Fitting a minibinder to the UPF0225 protein EBB59_09600

How do you grip a surface that is greasy in one place, charged in another and edged with loop backbone? That is the problem at this site on EBB59_09600, a UPF0225 protein from Gammaproteobacteria. Leucines, an isoleucine and aromatic rings share it with a proline-rich loop and strands that carry both acids and bases. A binder has to displace water from this mixture while finding partners for the polar groups it covers.

The target sequence: MKAETCPCDRARAYADCCGRLHAGAPAADAEALMRSRYSAYVLGAEDYLRASWHPSTRPQGPLLEALTRLKWLRLKVLAHRRCDDDHAEVEFVARYLDNGRHRQLRENSRFRREAGRWYYVDGDIG

The starting design, a helical minibinder of 86 residues: SPERNLFDQSPHGAQFYLLILRDGLPEDYPERERLLRLIARFMRRMRRYKRAVARHGRGSRRAQRRGRRARRVFMEVLDIVEREAQ

Co-folded model of the target and the binder:
């Protein structure tokens, strides 16, 4: 099988990057989790998205229905702030193609660490 | 239409849907300014809803109230979009 590049970082192989997290390894920090969640959106890995979502904020229904027509092109991490040992924020821009037009989505995502694992809590999208 | 169930299925997905809608609106879209104002209101209500869920839990009275307010604006946006598509 040929090695696939990681959706979150074209300089890295998926198996050595987000693929490790998708296979069960804990994220080393919130940025690694955020990158793994971006890759999960690209790959349609809904179970991973749900499992990595903090239970208090986890959506109850399907996650990908509204987004399946988009083609994600590039992720750029703008900032990573460790608020304390168990809270962090990661700001990113993701570029996508919609009806032949290049668009951007920007989010400041908030993360929480519990029992040694990072979880996505919510974000300011816009 | 399947979009009418989106907020209940995934408030986060509904937020993405409206952000994509906002950014893709043509300059000559009917009621464009009203639609943009409603989308902006939805985004503000979504911030409050998400924080209430994070602080008090999805089932809390506060989160449920904030969710209903956000949902109402989401449906107003869809009403305009569906009317203009006919």
């Amino acid at each position: 099988m040929k090695a696939e590049t990681c959706p979150c970082d074209r300089a890295r192989a998926y198996a050595d990057c987000c693929g490790r997290l998708h296979a069960g390894a804990p994220a080393a920090d919130a940025e690694a989790l955020m990158r793994s969640r971006y890759s999960a959106y690209v790959l349609g890995a809904e179970d991973y998205l749900r499992a990595s979502w903090h239970p208090s904020t986890r959506p109850q229904g399907p996650l990908l229905e509204a987004l399946t027509r988009l083609k994600w092109l590039r992720l750029k991490v703008l900032a990573h702030r460790r608020c304390d040992d168990d809270h962090a924020e990661v700001e990113f821009v993701a570029r996508y193609l919609d009806n032949g037009r290049h668009r951007q989505l920007r989010e400041n995502s908030r993360f929480r660490r519990e029992a040694g694992r990072w979880y996505y809590v919510d974000g300011d999208i816009g | 239409s399947p979009e009418r169930n989106l907020f209940d299925q995934s408030p986060h997905g509904a937020q993405f849907y409206l952000l994509i809608l906002r950014d893709g609106l043509p300059e000559d879209y009917p009621e464009r300014e009203r639609l943009l104002r409603l989308i902006a209101r939805f985004m503000r209500r979504m911030r409050r809803y998400k924080r209430a869920v994070a602080r008090h839990g999805r089932g809390s009275r506060r989160a449920q109230r904030r969710g209903r307010r956000a949902r109402r604006v989401f449906m107003e946006v869809l009403d305009i979009v569906e009317r203009e598509a006919q």

All the structures and binding effects here are predicted by computation, and none has been measured. Each step makes one or more swaps in the binder and compares the variant with the running best, which is initially the starting design.

Q: Is the D23E variant worth pursuing for binding?

A: No, it is predicted to bind worse. Binder D23, in helix 2, hydrogen-bonds through its backbone to target R103. Glutamate keeps the charge and adds a methylene, yet the variant has no reliable modelled pose. A backbone bond should be open to either residue, so the contacts don't explain the loss.

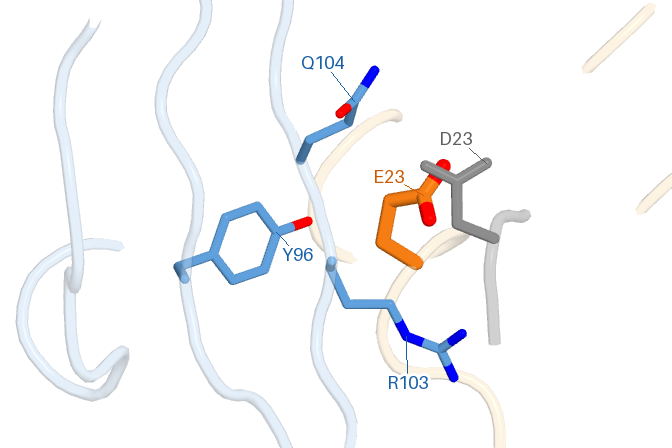
D23E beside target Y96, R103 and Q104, with the old side chain in gray, the new one in orange and target residues in blue. The close-ups each come from a single predicted structure, whose polar contacts are dashed; a bond that most other predictions lack is treated as absent in the text.

Q: Can you tell me whether K50H damages the interface?

A: No, predicted binding benefits greatly, and this becomes the running best. In binder helix 3, K50 simply rests against target D122. Histidine keeps that contact, lies against target R110 and hydrogen-bonds to both R110 and D124. A mostly neutral ring that can donate and accept hydrogen bonds may suit this mixed-charge patch better than a positive lysine. Elsewhere, binder Q15 gains bonds to the backbone of target G123 and I125, while binder R58 loses its bond to the target backbone.

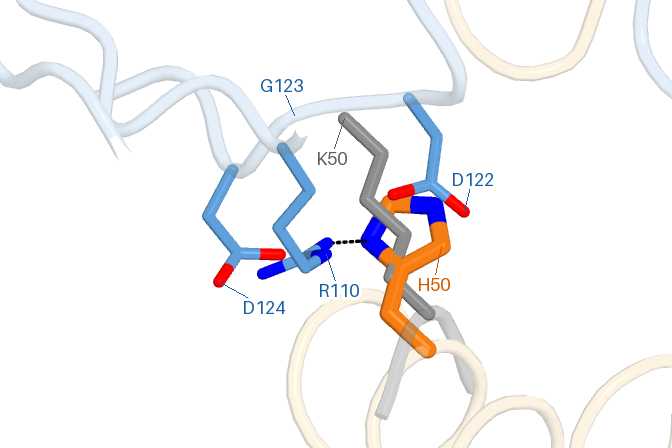
K50H near target R110, D122 and D124, with the earlier binder overlaid on the variant's pose.

Q: Does S10F+Q15R affect how the binder binds the target?

A: It seems to: predicted binding weakens sharply. Binder S10, in a loop, sits against target P59, while Q15 in helix 2 bonds to the backbone of target G123 and I125. Both replacements are larger and may crowd these spots, but the variant cannot be placed with confidence, and neither swap can be singled out.

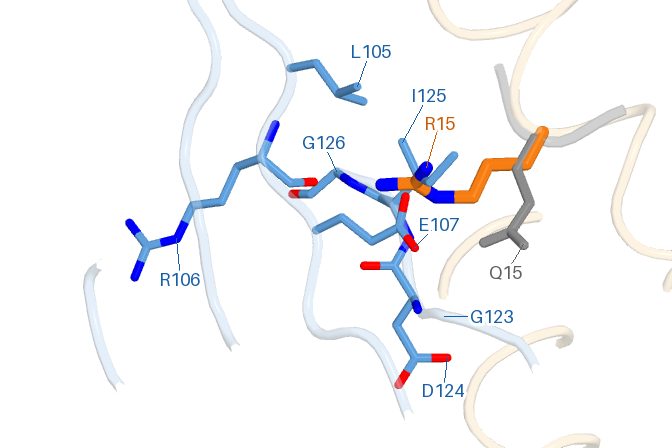
Q15R near target G123, D124 and I125, with the variant overlaid on the earlier pose.

Q: Could you check whether Q15V+M46N gives the target a stronger partner than the running best?

A: No, the prediction is a much weaker one, with no dependable pose. Valine cannot make the side-chain hydrogen bonds of binder Q15. M46, in binder helix 3, only grazes target D124, though asparagine there could unsettle the helix. Either change might contribute.

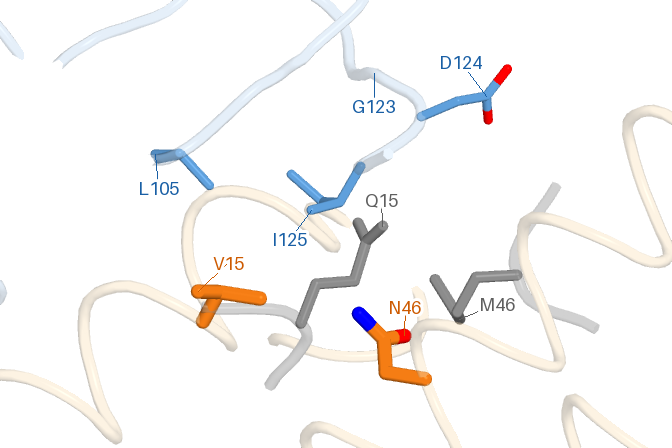
Q15V+M46N with target L105, G123, D124 and I125.

Q: Is Q15Y+R58L worth pursuing?

A: No, it is expected to bind far worse, and no clear pose emerges. Tyrosine may be too long and rigid to meet the target backbone as the amide of binder Q15 does. Binder R58, in a loop, only brushes target S56 and T57, but its replacement could matter too.

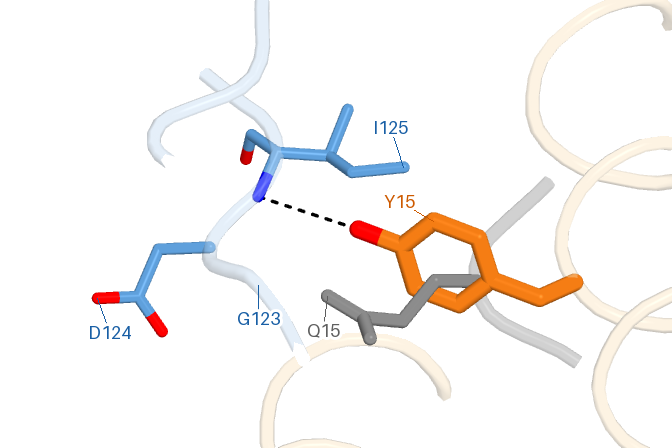
Q15Y beside target G123, D124 and I125.

Q: Does Q9G+S10M damage the interface?

A: Yes, modelled binding suffers badly, and the binder's placement becomes uncertain. Q9, in binder helix 1, lies against target Q60 and pairs with it backbone to backbone, while binder S10 touches target P59. Glycine may loosen the helix, and methionine may be too long for the space beside the target loop.

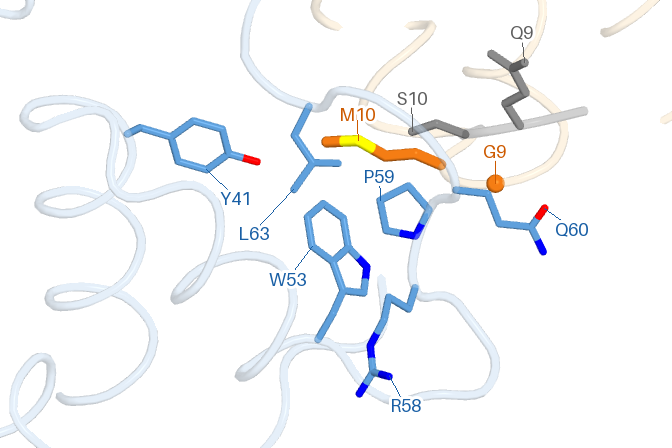
Q9G+S10M near target W53, P59, Q60 and L63.

Q: Tell me whether Q9F affects binding.

A: It appears to: computed binding is far weaker. Phenylalanine could in principle keep the backbone bond to target Q60, so the trouble may lie in trading a flexible, polar side chain for a bulky ring. Without a trustworthy pose, that remains a guess.

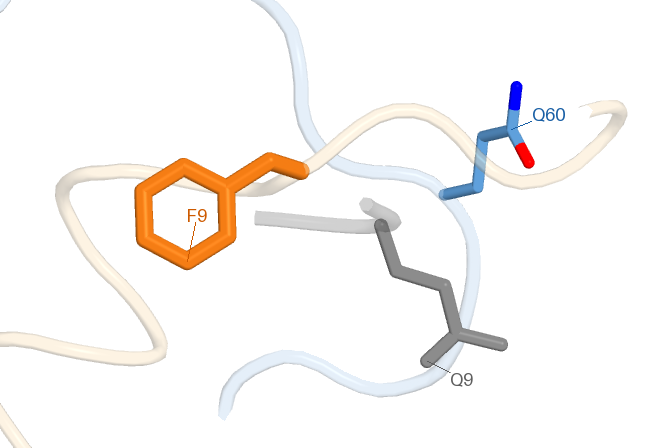
Q9F beside target Q60, with the variant overlaid on the earlier pose.

Q: Does L19E give the target a stronger partner?

A: No, a far weaker one is predicted, with no settled pose. L19, in binder helix 2, nestles against target L105 and I125. Pressing a carboxylate onto those hydrocarbon side chains would strip away its water and offer nothing in return, which probably explains the drop.

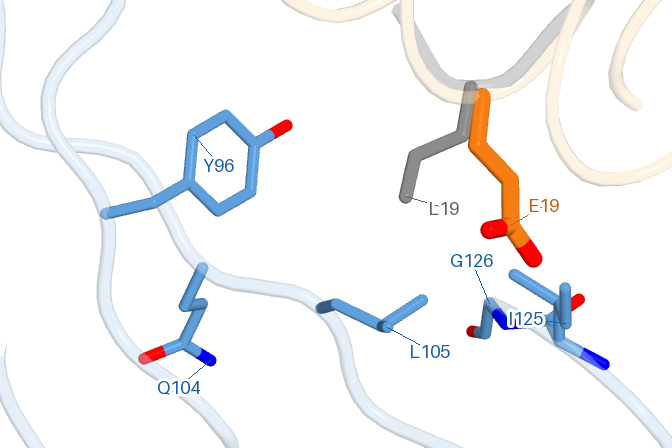
L19E near target Y96, L105 and I125, with the variant overlaid on the earlier pose.

Q: Is the H50E variant worth taking further?

A: No, it is predicted to bind much worse and cannot be positioned reliably. Binder H50 links target R110 and D124 while touching D122. Glutamate might pair with the arginine, but repulsion from the aspartates plausibly outweighs that attraction.

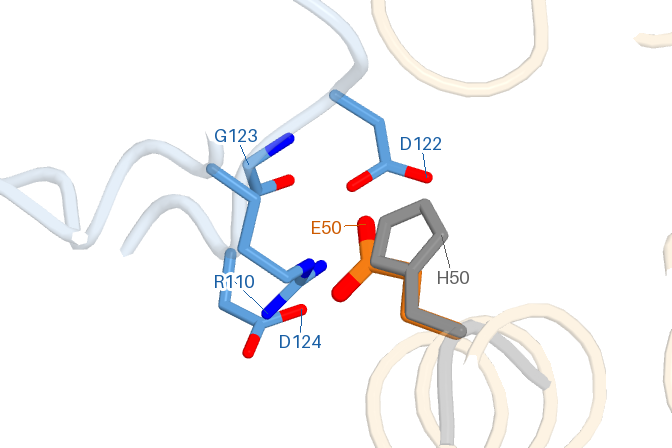
H50E near target R110, D122 and D124, with the variant overlaid on the earlier pose.

Q: Would Q9Y+D23E harm the interface?

A: Yes, predicted binding suffers heavily, leaving no convincing pose. Binder Q9 meets target Q60, and binder D23 meets target R103. The result echoes Q9F and suggests that rings fit poorly at position 9, but D23E also loses ground alone in the starting design, so the blame cannot be divided.

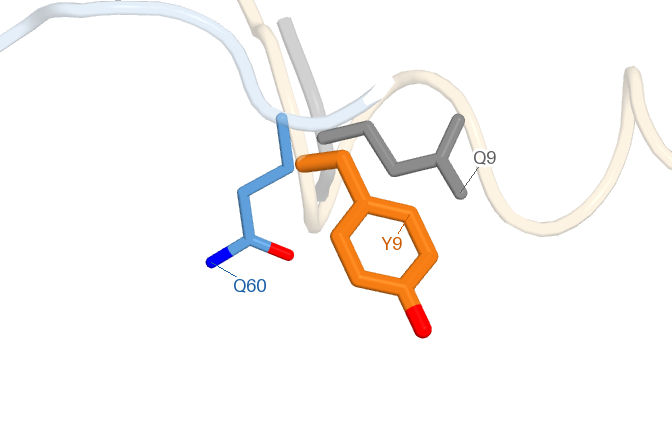
Q9Y beside target Q60, with the variant overlaid on the earlier pose.

Q: Does L19D+R58L change how the binder holds the target?

A: It seems to: modelled binding weakens greatly, and the pose is unresolved. Aspartate puts a charge where binder L19 covers target L105 and I125, probably posing the same problem as L19E. The swap at binder R58, on the fringe of the interface, has no separate test.

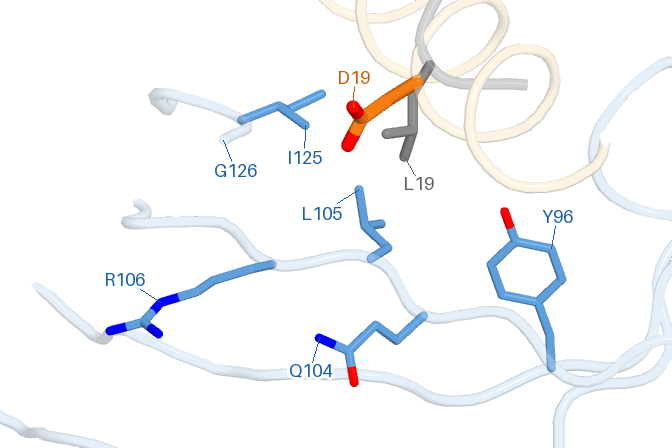
L19D near target Y96, L105 and I125.

Q: Could you check whether Q15Y+D23W makes a stronger partner than the running best?

A: No, a much weaker one is expected. Tyrosine removes the amide that bonds to target G123 and I125, and tryptophan puts a large ring in place of a small acid beside target R103. Crowding is plausible at either spot, though no pose is firm enough to show it.

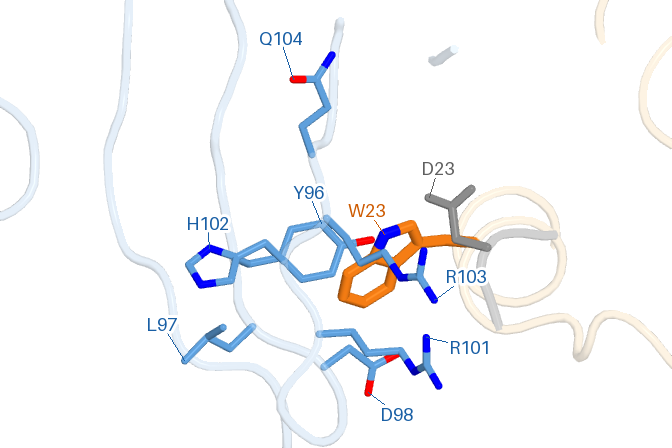
D23W near target Y96, D98 and R103, with the variant overlaid on the earlier pose.

Q: Is S10N+A54R worth pursuing for binding?

A: Yes, it is predicted to bind far better, and both swaps join K50H in the running best. Binder N10 keeps serine's contact with target P59, reaches L63 and hydrogen-bonds to the backbone of P62 and L63. An amide is a natural partner for exposed loop backbone.

In binder helix 3, A54 has no lasting target contact, whereas R54 lies against target R110 and V121 and forms a salt bridge with D122. That bridge may offset the like charge of R110 nearby. The pose also shifts: binder Q9 gains a backbone bond with target G61, while binder H12 and Q15 lose bonds to target E107 and G123, respectively. Neither swap can claim the gain alone.

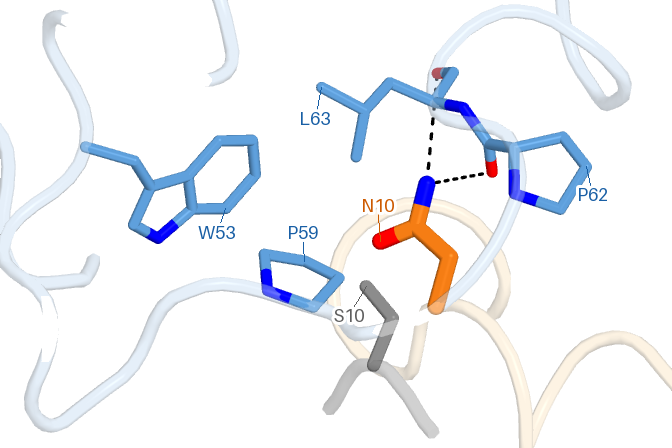
S10N among target W53, P59, P62 and L63.

Q: Can you tell me whether D23M+R58V damages the interface?

A: Yes, computed binding suffers greatly. Binder M23 reaches target L67, L70, W72 and Y96, but the backbone bond to target R103 disappears. Binder R58 by now touches target T57 and bonds to the backbone of target P55 and R58, and valine keeps none of this. The pose shifts, and binder Q9 loses its backbone pairing with target Q60 and G61. The added hydrophobic contact apparently cannot pay for the lost polar ones.

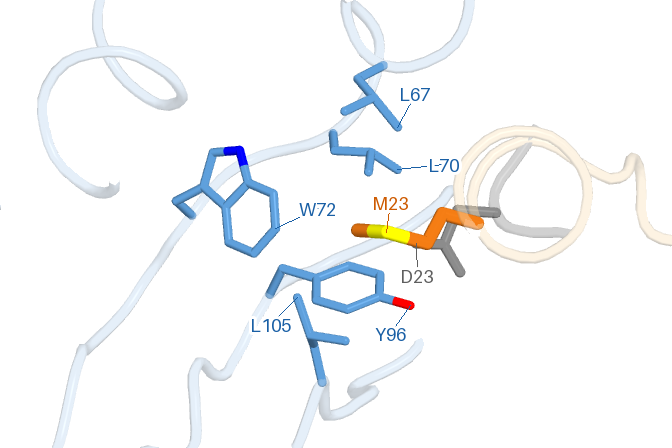
D23M near target L67, L70, W72 and Y96, with the earlier binder overlaid on the variant's pose.

Q: Tell me whether F16I+D23E affects binding.

A: It seems to: predicted binding improves, and both swaps enter the running best. In binder helix 2, I16 touches target L67, L105 and I125 just as phenylalanine does, and E23 keeps the backbone bond to target R103. Binder L6 gains contact with target A66, and binder L19 with target Y96, while a few other contacts lapse. The smaller isoleucine may let the helix settle differently, but it is never tested alone. D23E, unfavorable in the starting design, evidently can be accommodated here.

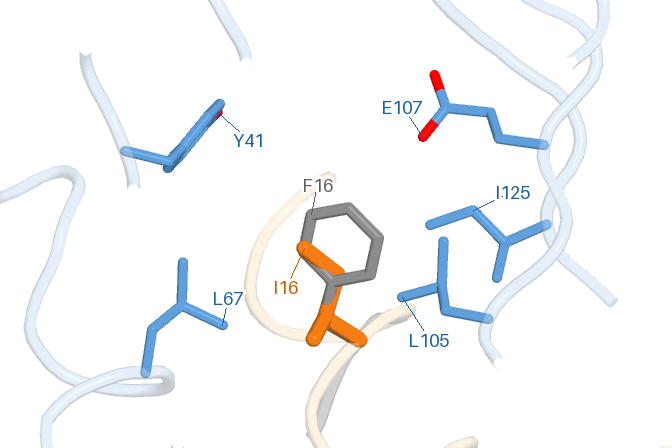
F16I among target L67, L105 and I125.

Q: Does N10H+R22E give the target a stronger partner?

A: No, the prediction is a far weaker one. Binder H10 touches target W53, P59 and L63 but lacks asparagine's hydrogen bond to the L63 backbone. In binder helix 2, R22 only skims target G126, and E22 makes no steady contact. The missing bond is a plausible cause, though the charge reversal may also count.

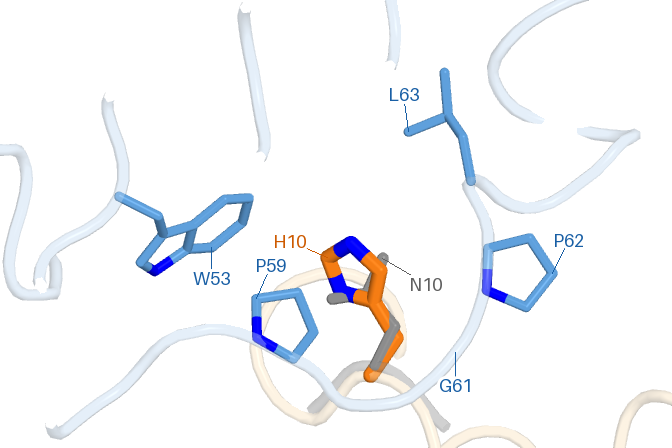
N10H near target W53, P59 and L63.

Q: Is the N10L variant worth pursuing?

A: No, it is predicted to bind far worse. Leucine is close to asparagine in shape and touches target W53, P59 and L63, but its side chain cannot bond to the L63 backbone. Because this swap comes alone, it is the clearest sign that the polar contact matters more here than extra packing.

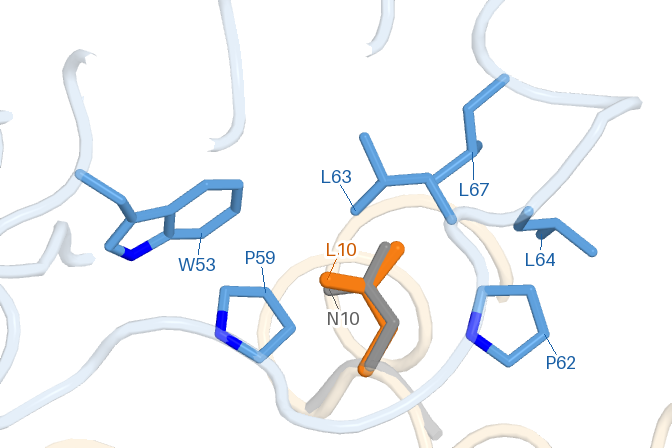
N10L near target W53, P59, P62 and L63.

The best design overall is S10N+F16I+D23E+K50H+A54R. It is predicted to bind far better than the start, and its interface is modelled with confidence.

Its sequence: SPERNLFDQNPHGAQIYLLILREGLPEDYPERERLLRLIARFMRRMRRYHRAVRRHGRGSRRAQRRGRRARRVFMEVLDIVEREAQ

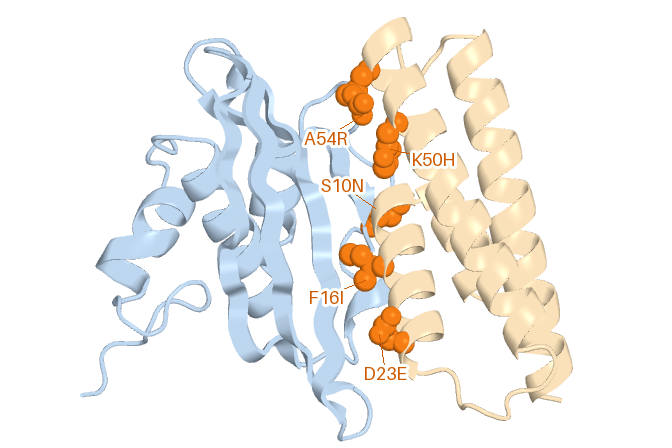
The whole final complex, with the target in pale blue, the binder in pale orange and the side chains that differ from the start as orange spheres.

So what does this target want? In the middle of the interface, the predictions favor aliphatic side chains on binder helix 2, where I16, L19 and I20 together cover target L67, L70, Y96, L105 and I125. Around them, binder Q15 rests on target I125, binder H12 bonds to target E107 and Y120, and an acidic residue at binder position 23 offers its backbone to target R103.

Along the target's proline-rich loop, the predictions favor hydrogen bonds to backbone, made by the main chain of binder Q9 and the side chains of binder N10 and R58. At the charged patch around target R110 and D122, they favor histidine at binder position 50, although in the final pose it keeps only its packing against D122. Binder R54, tested only together with N10, supplies a salt bridge there.

The predictions argue against acids at binder positions 19 and 50, aromatic rings at 9, and trading the hydrogen bond at 10 for hydrophobic contact. Every variant that replaces binder Q15 or R58, or puts a large hydrophobic residue at 23, is also predicted to bind far worse, though each of those swaps comes paired with another.